Engineer: A lysine stands out on a helix at this site, a long charged side chain with methionine and leucine nearby. The protein is a DUF1330 domain-containing protein from Myxococcota, possibly just one domain of it, and the binder is a nanobody.

The target sequence is: MAETTLVVTARPNPEAMDSVKAYLGGVQPLLVEAGGQIVKRLQVQDVMSGDAPYRMVLVMDFADDGALKAMLRSDAYQALVPHRDRGFASMDICLASGM

The starting nanobody is: QVQLVESGGGLVQAGGSLRLSCAASGSTFSVYTMGWYRQAPGKQREVVATSTERGRTTYADSVKGRFTISRDNDKNTVDLQMNNLKPEDTADYYCRADVEVFGMRLFDYWGQGTQVTVSS

Predicted structure:
């Protein structure tokens, strides 16, 4: 069913919770409008090997990666980028497909 | 990363009092909702009391009027004053620190627990 899968890994900055809230509050409707459906929201509990620089994982399916890519380039999303950059010590946004 | 260490558990007679303390590591203590939870043998873990980052408190009905949660953001501690203890308060008591934003739990940490035994 899914044409593409969005995989986001992130480390929120607890010292910038106002920015975390601004980003998450703004980006959720944009993801829905782009046709996203949540597969998993995960919190890292333990690191069993490696130095995993993230604590959160979001997996969402999209039928149309064109709408997702357009959303990520949109003025509405770009207005959230300062909040993203302040609110998260790291965030990697990846498009993936099944193996 | 937050580490939580509980202390103050022990054996106490019914009607007595006990004060639990939870010490948190980290400079961001003030952003968490802090809570005390308990688990009696063979039962599910249940919430006892919580204190949000803004200071709003909640209590389980079974402890209202007897237990008081308090937090000190300068010392990074959250305490549970337990008065008029009953045998049914016997449990392992756990400290929790969490943040939930728009239904997403961004941080969720648990302590190792401290045992409280209330003798009849």
């Amino acid at each position: 069913m899914a044409e593409t899968t969005l995989v986001v890994t992130a480390r929120p900055n607890p010292e910038a919770m106002d920015s975390v809230k601004a980003y998450l509050g703004g980006v959720q409707p944009l993801l829905v409008e782009a046709g996203g459906q949540i597969v998993k929201r995960l919190q890292v509990q333990d690191v069993m090997s490696g130095d995993a620089p993230y604590r959160m994982v979001l997996v969402m399916d999209f039928a149309d990666d064109g709408a997702l890519k357009a959303m990520l380039r949109s003025d509405a999303y770009q207005a959230l980028v300062p909040h993203r950059d302040r609110g998260f010590a790291s965030m990697d946004i990846c498009l993936a497909s099944g193996m | 990363q937050v580490q939580l260490v509980e202390s103050g558990g022990g054996l106490v007679q019914a009607g007595g009092s006990l004060r639990l303390s939870c010490a948190a590591s980290g400079s961001t203590f003030s952003v968490y909702t802090m809570g005390w939870y308990r688990q009696a043998p063979g039962k599910q873990r249940e919430v006892v009391a919580t204190s949000t980052e803004r200071g709003r408190t909640t209590y389980a009905d079974s402890v209202k009027g007897r237990f008081t949660i308090s937090r000190d953001n300068d010392k990074n501690t959250v305490d549970l004053q337990m008065n008029n203890l009953k045998p049914e308060d016997t449990a392992d008591y756990y400290c929790r620190a969490d943040v939930e934003v728009f239904g997403m739990r961004l941080f969720d940490y648990w302590g190792q627990g401290t045992q409280v035994t209330v003798s009849s």

Analyst: Every structure and binding effect here is a prediction, and none of these nanobodies has been made or assayed. Numbering runs sequentially along each chain, with no antibody scheme. Each mutant is built on the incumbent, the best design so far, and compared with it.

At the start, the nanobody's CDR1 lies against target Pro14, Glu15 and Met17. Its CDR3 covers that lysine, Lys21, along with Leu24 and Gly25 on the helix, and reaches Pro12, Arg41 and Met56 on the strands.

Engineer: What does p.Asp108Asn do in CDR3?

Analyst: It is predicted to diminish binding. Binder Asp108 only grazes target Gln43, and with the neutral amide in its place the nanobody cannot be placed reliably. So faint a contact does not explain the loss.

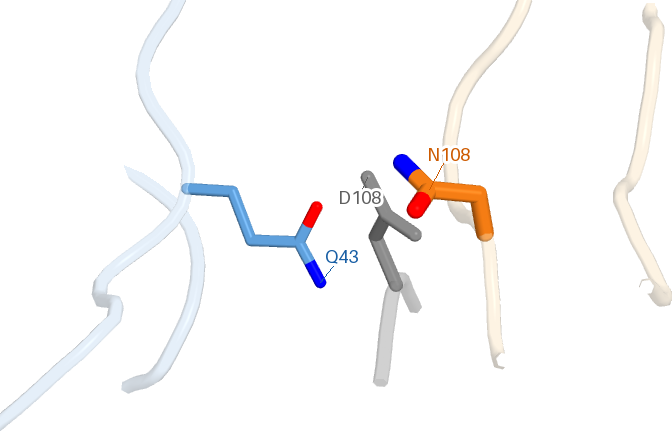
The site of p.Asp108Asn beside target Gln43, with the old side chain gray, the new one orange and target residues blue. In every panel, a dashed line is a polar contact in that particular model; a bond that most other predictions lack is treated as absent in the text.

Engineer: And p.Arg105Leu, in the same loop?

Analyst: That mutant comes out behind in the prediction. Binder Arg105 also just brushes target Gln43, and the leucine version has no dependable binding position. A charged side chain becomes a greasy one, but the contacts leave the cause open.

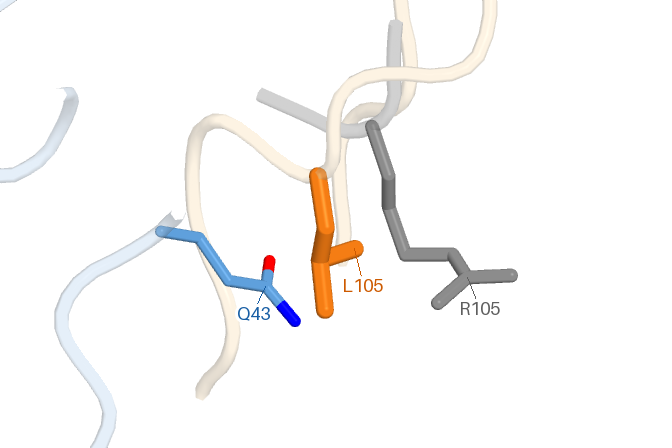
Binder mutation p.Arg105Leu, shown with target Gln43.

Engineer: How does p.Phe107Tyr fare?

Analyst: The prediction puts it behind. In CDR3, Phe107 rests against target Pro12 and Pro14, whose rings offer nonpolar surface. With tyrosine the placement becomes uncertain, perhaps because the added hydroxyl needs room and a hydrogen-bond partner.

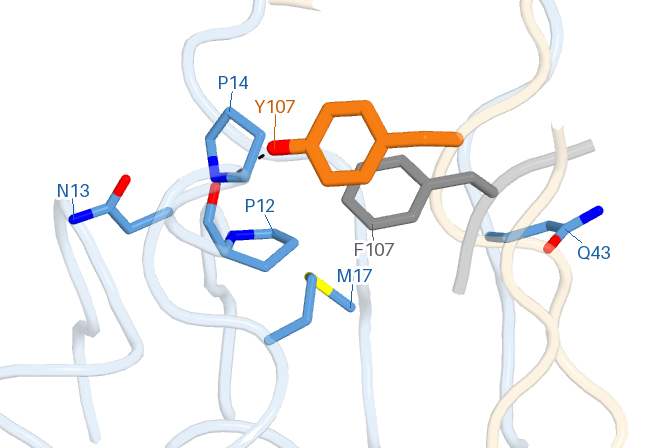
A close view of p.Phe107Tyr with target Pro12, Asn13, Pro14, Met17 and Gln43.

Engineer: What about p.Phe107Lys at that position?

Analyst: Lysine is predicted to diminish binding too, and gives no trustworthy complex. It replaces the ring against the target's prolines with a flexible, charged chain, which probably suits that surface poorly. The starting design remains the incumbent.

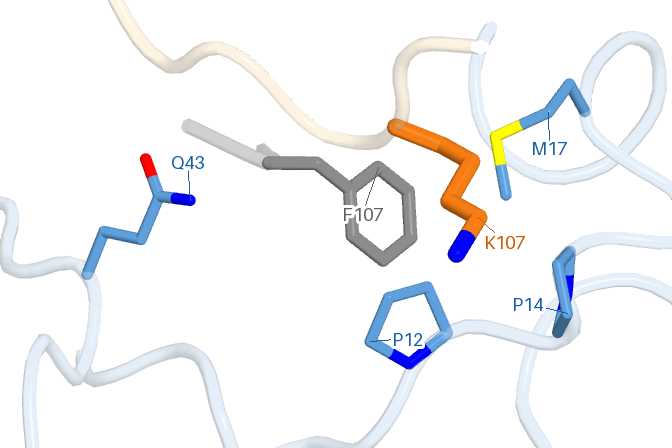
Target Pro12, Pro14, Met17 and Gln43 around p.Phe107Lys.

Engineer: What happens with the neighbouring p.Leu106Trp?

Analyst: It is predicted to boost binding and becomes the incumbent. Binder Leu106 touches target Leu24 and Met56, while tryptophan keeps both and extends to Arg41. The broad indole plausibly bridges helix and strands, and an aromatic face is a good partner for arginine.

The whole nanobody also shifts. Its Val31 now meets target Asp18, Val99 meets Lys21, and Val101 moves from Lys21 to Leu24. Binder Thr28 lets go of Glu15, and Phe102 of Leu24, so the gain may reflect the new seating as well as the ring itself.

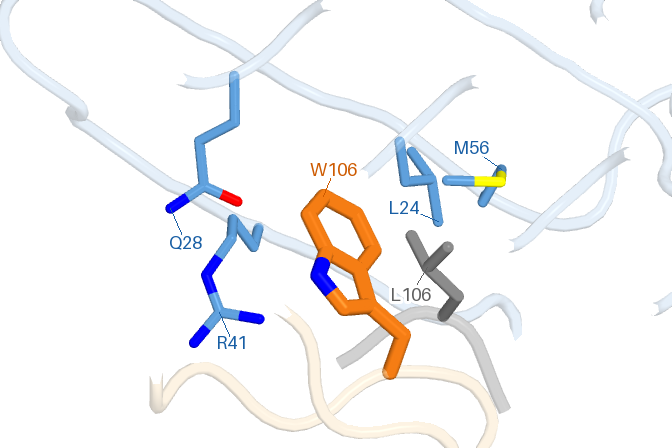
A superposed view of p.Leu106Trp with target Leu24, Gln28, Arg41 and Met56.

Engineer: Over in CDR2, what comes of p.Glu53Ile?

Analyst: It comes out far behind in the prediction. Binder Glu53 forms a salt bridge with target Lys21, which isoleucine cannot do, and the mutant has no reliable placement. The likely lesson is that this lysine needs a negative partner.

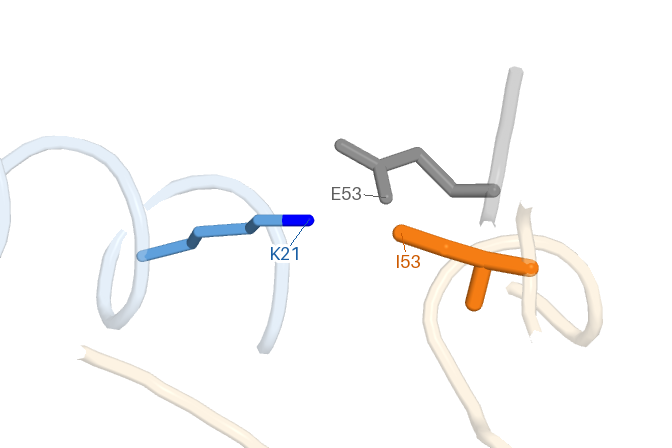
Binder mutation p.Glu53Ile next to target Lys21.

Engineer: Back in CDR3, how does p.Arg105Asp compare?

Analyst: Predicted binding is about unchanged, so the incumbent keeps its arginine. In the shifted complex, binder residue 105 hydrogen-bonds to target Arg41 through its backbone, and aspartate does the same. That may be why reversing the charge matters so little. Binder Ser27 gains a bond to the backbone of target Glu15, and Thr28 a contact with Ala16, without a net benefit. The leucine result, on the starting design, still warns against assuming that anything fits here.

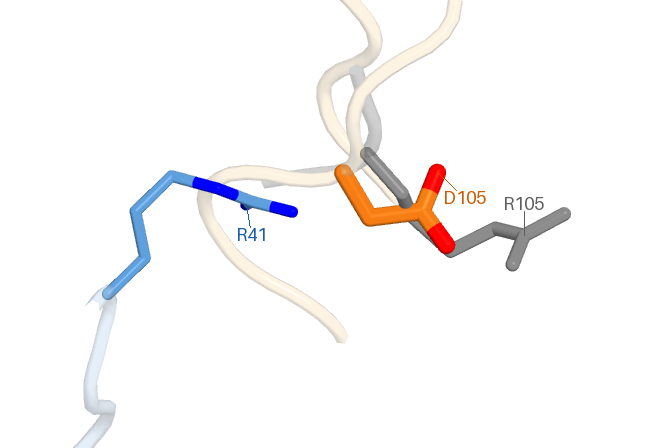
The site of p.Arg105Asp with target Arg41.

Engineer: What is the outcome for p.Phe107Trp?

Analyst: It is predicted to diminish binding sharply. Binder Phe107 now sits among target Pro12, Met17, Val20 and Met56, and with tryptophan no convincing complex emerges. I infer that this nonpolar hollow has too little room for a double ring.

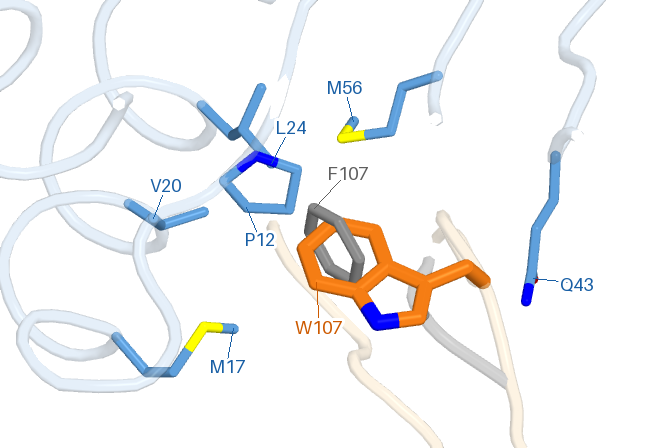
Mutation p.Phe107Trp among target Pro12, Met17, Val20, Leu24, Gln43 and Met56.

Engineer: And p.Trp106Ile?

Analyst: Isoleucine comes out behind in the prediction. Binder Trp106 spans target Leu24, Arg41 and Met56, and the mutant's position is uncertain. A short, branched side chain probably cannot cover the same ground.

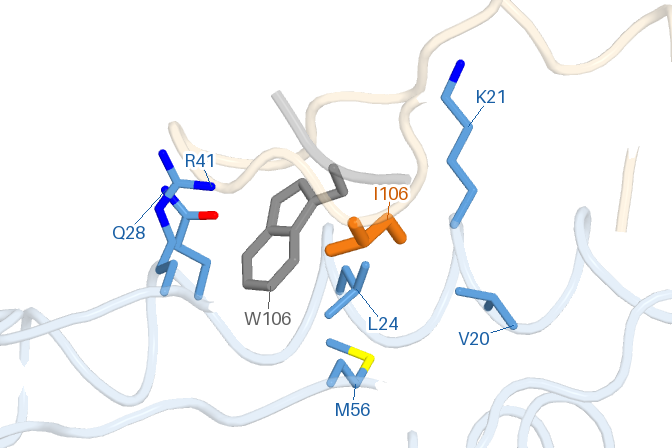
A superposed view of p.Trp106Ile with target Val20, Lys21, Leu24, Gln28, Arg41 and Met56.

Engineer: Where does p.Trp106Phe land?

Analyst: Far behind in the prediction, again without a dependable placement. Phenylalanine is aromatic, but that seems insufficient to replace the indole against target Leu24, Arg41 and Met56. The contacts do not explain why it fares worse than isoleucine.

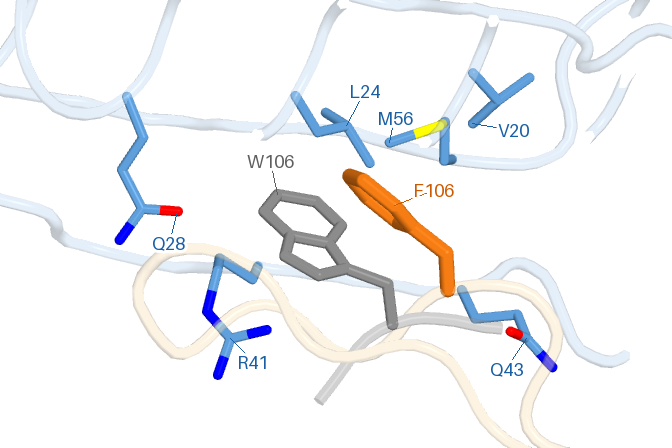
Mutation p.Trp106Phe in superposition, with target Val20, Leu24, Gln28, Arg41, Gln43 and Met56.

Engineer: How about p.Trp106Val?

Analyst: Valine is predicted to diminish binding, and its complex is unreliable as well. It offers little surface to the patch that tryptophan covers. Yet the loss is smaller than with phenylalanine, so size alone does not order these mutants. Trp106 stays.

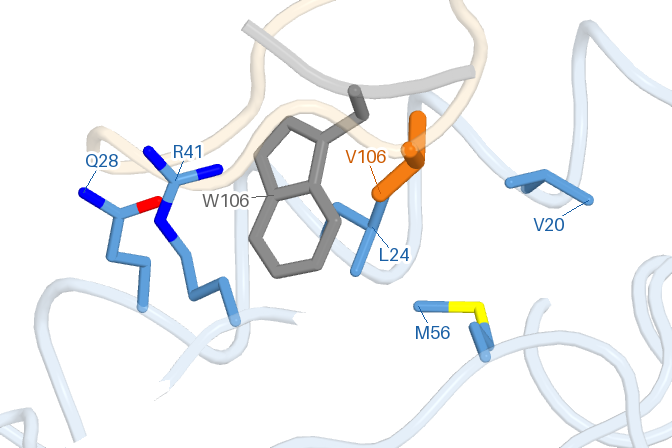
Target Val20, Leu24, Gln28, Arg41 and Met56 around p.Trp106Val, in a superposed view.

Engineer: What does p.Phe107Leu bring?

Analyst: It comes out far ahead in the prediction and is the new incumbent. Leucine keeps the phenylalanine's contacts with target Pro12, Met17 and Met56, gives up Val20 and picks up Gln43. The other end of the interface changes too: binder Val2, in the framework, meets target Pro14, while Ser27 and Thr28 hydrogen-bond to the backbones of Glu15 and Met17, respectively.

A compact nonpolar side chain may let the nanobody settle more snugly. That reading also fits the losses with bulkier tyrosine and tryptophan and with charged lysine.

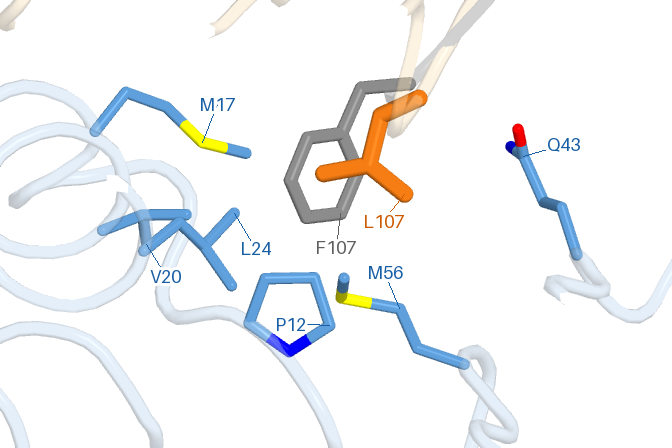
A close view of p.Phe107Leu with target Pro12, Met17, Val20, Leu24, Gln43 and Met56.

Engineer: In CDR1, what is the effect of p.Tyr32Val?

Analyst: It is predicted to diminish binding greatly. Binder Tyr32 lies against target Met17, and the valine mutant cannot be positioned with confidence. Methionine pairs well with aromatic rings, and valine is probably too short to take over.

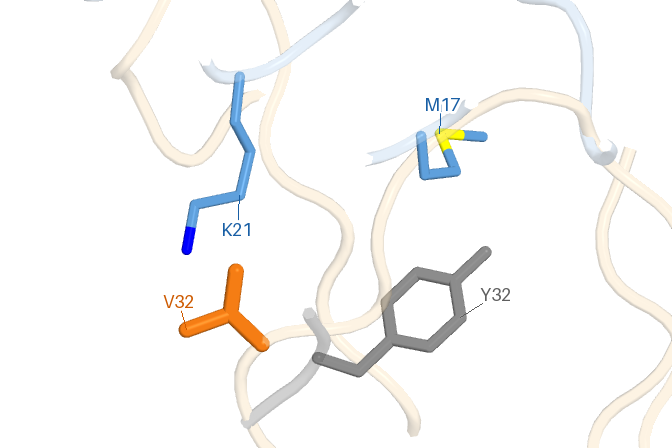
A superposed view of p.Tyr32Val with target Met17 and Lys21.

Engineer: And p.Ser27Thr, in that same loop?

Analyst: This mutant comes out ahead in the prediction and is carried forward. Binder Ser27 hydrogen-bonds to target Glu15, using both backbone and side chain. Threonine instead bonds to the backbone of Pro14 and nestles against that residue, plausibly helped by its extra methyl group.

Binder Thr28 follows, giving up the backbone of Met17 for a backbone-to-backbone bond with Pro14 and a bond to the Glu15 backbone. Binder Tyr109 loses touch with Met17. On balance, the rearranged grip on this target loop appears to outweigh what is lost.

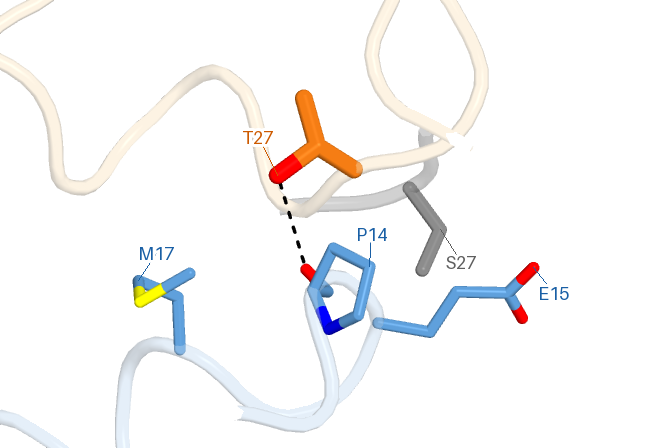
Mutation p.Ser27Thr in superposition, with target Pro14, Glu15 and Met17.

Engineer: What does p.Asp108Val do in CDR3?

Analyst: It is predicted to boost binding, and the incumbent takes it on. Binder residue 108 makes the same backbone hydrogen bond to target Gln43 before and after, so the contacts do not account for the gain. Valine favors an extended backbone and might steady this stretch. Losing the charge is an unlikely full explanation, since asparagine falls behind here, albeit on the starting design.

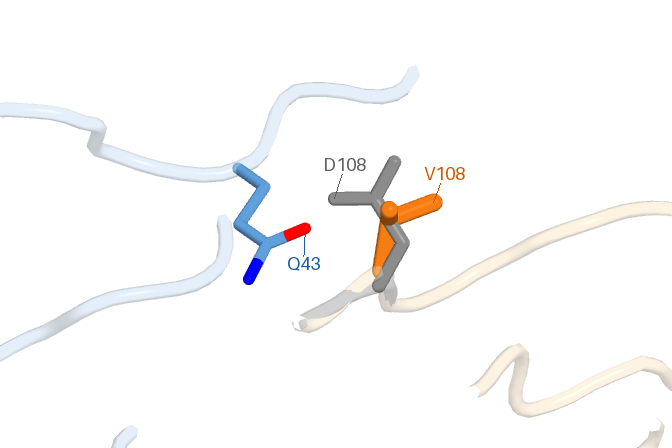
The site of p.Asp108Val beside target Gln43.

Engineer: How does p.Trp106Leu compare on this background?

Analyst: Restoring the original leucine comes out far behind in the prediction. Binder Trp106 by now reaches target Leu24, Arg41, Met56 and Leu58. Leucine holds on to Leu24 and Arg41 but loses Met56 and Leu58, and the backbone bond from binder Arg105 to Arg41 disappears. This suggests that the indole both fills the patch and holds the neighbouring backbone in place.

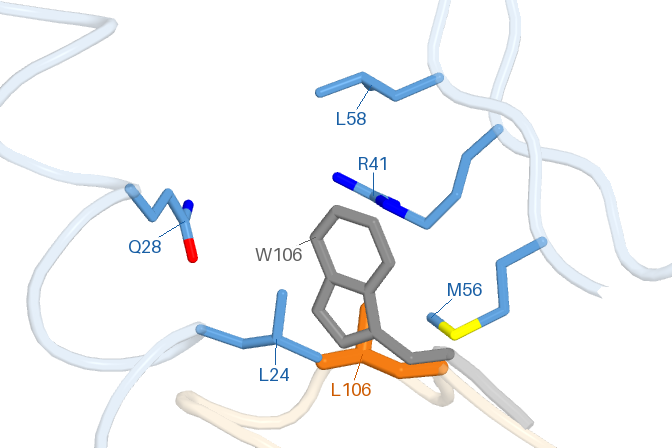
Mutation p.Trp106Leu with target Leu24, Gln28, Arg41, Met56 and Leu58.

Engineer: What about p.Val31Ile in CDR1?

Analyst: It is predicted to diminish binding, so valine stays. Both side chains touch target Met17, Asp18 and Lys21, and both residues hydrogen-bond to Lys21 through their backbone. The extra carbon finds no new partner and may crowd the spot, though the contacts show no clear cause.

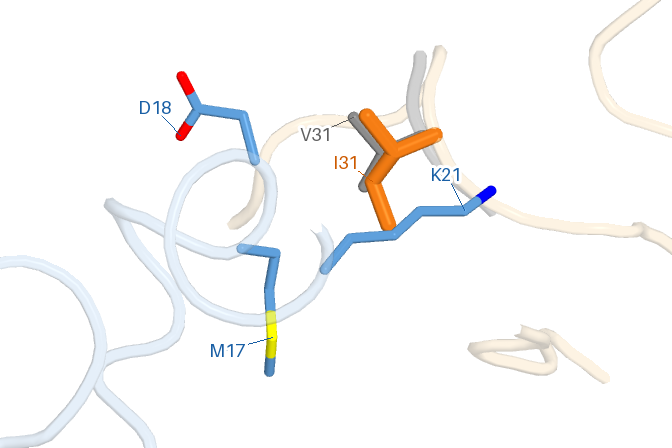
Binder mutation p.Val31Ile against target Met17, Asp18 and Lys21.

Engineer: Which design is best overall?

Analyst: The one carrying p.Ser27Thr, p.Leu106Trp, p.Phe107Leu and p.Asp108Val. It comes out far ahead of the start in the prediction, with a confidently modelled interface.

Its sequence is: QVQLVESGGGLVQAGGSLRLSCAASGTTFSVYTMGWYRQAPGKQREVVATSTERGRTTYADSVKGRFTISRDNDKNTVDLQMNNLKPEDTADYYCRADVEVFGMRWLVYWGQGTQVTVSS

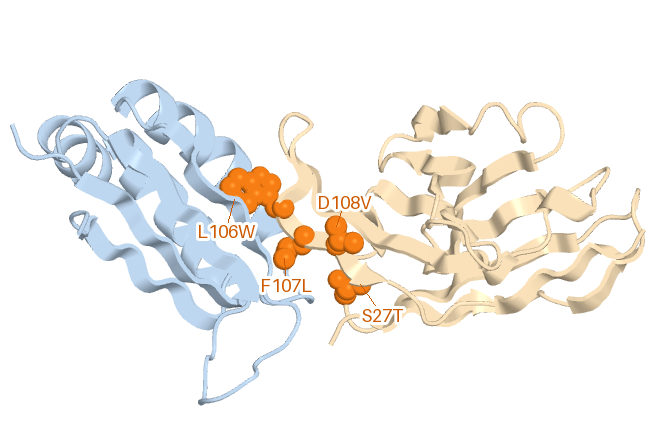
The whole final complex, with the target pale blue, the binder pale orange and the side chains that differ from the start as orange spheres.

Engineer: So what does this target want from a binder?

Analyst: The predictions favor two differently sized nonpolar anchors in CDR3. Binder position 106 wants tryptophan across target Leu24, Arg41, Met56 and Leu58, and none of the smaller residues tried matches it. Position 107 wants compact leucine against Pro12, Met17, Gln43 and Met56, in preference to a ring or a lysine. On either side, the binder's backbone bonds to Arg41 and Gln43, with arginine or aspartate acceptable at 105 and valine preferred at 108.

Along the target's helix, they favor binder Glu53 as the acidic partner of Lys21, the ring of Tyr32 on Met17, and valine at 31. At the target's Pro14 loop, threonine at binder position 27 supplies both a hydrogen bond and nonpolar contact. The changes to avoid are removing the salt bridge, shrinking binder positions 32 or 106, and adding bulk at 31 or 107.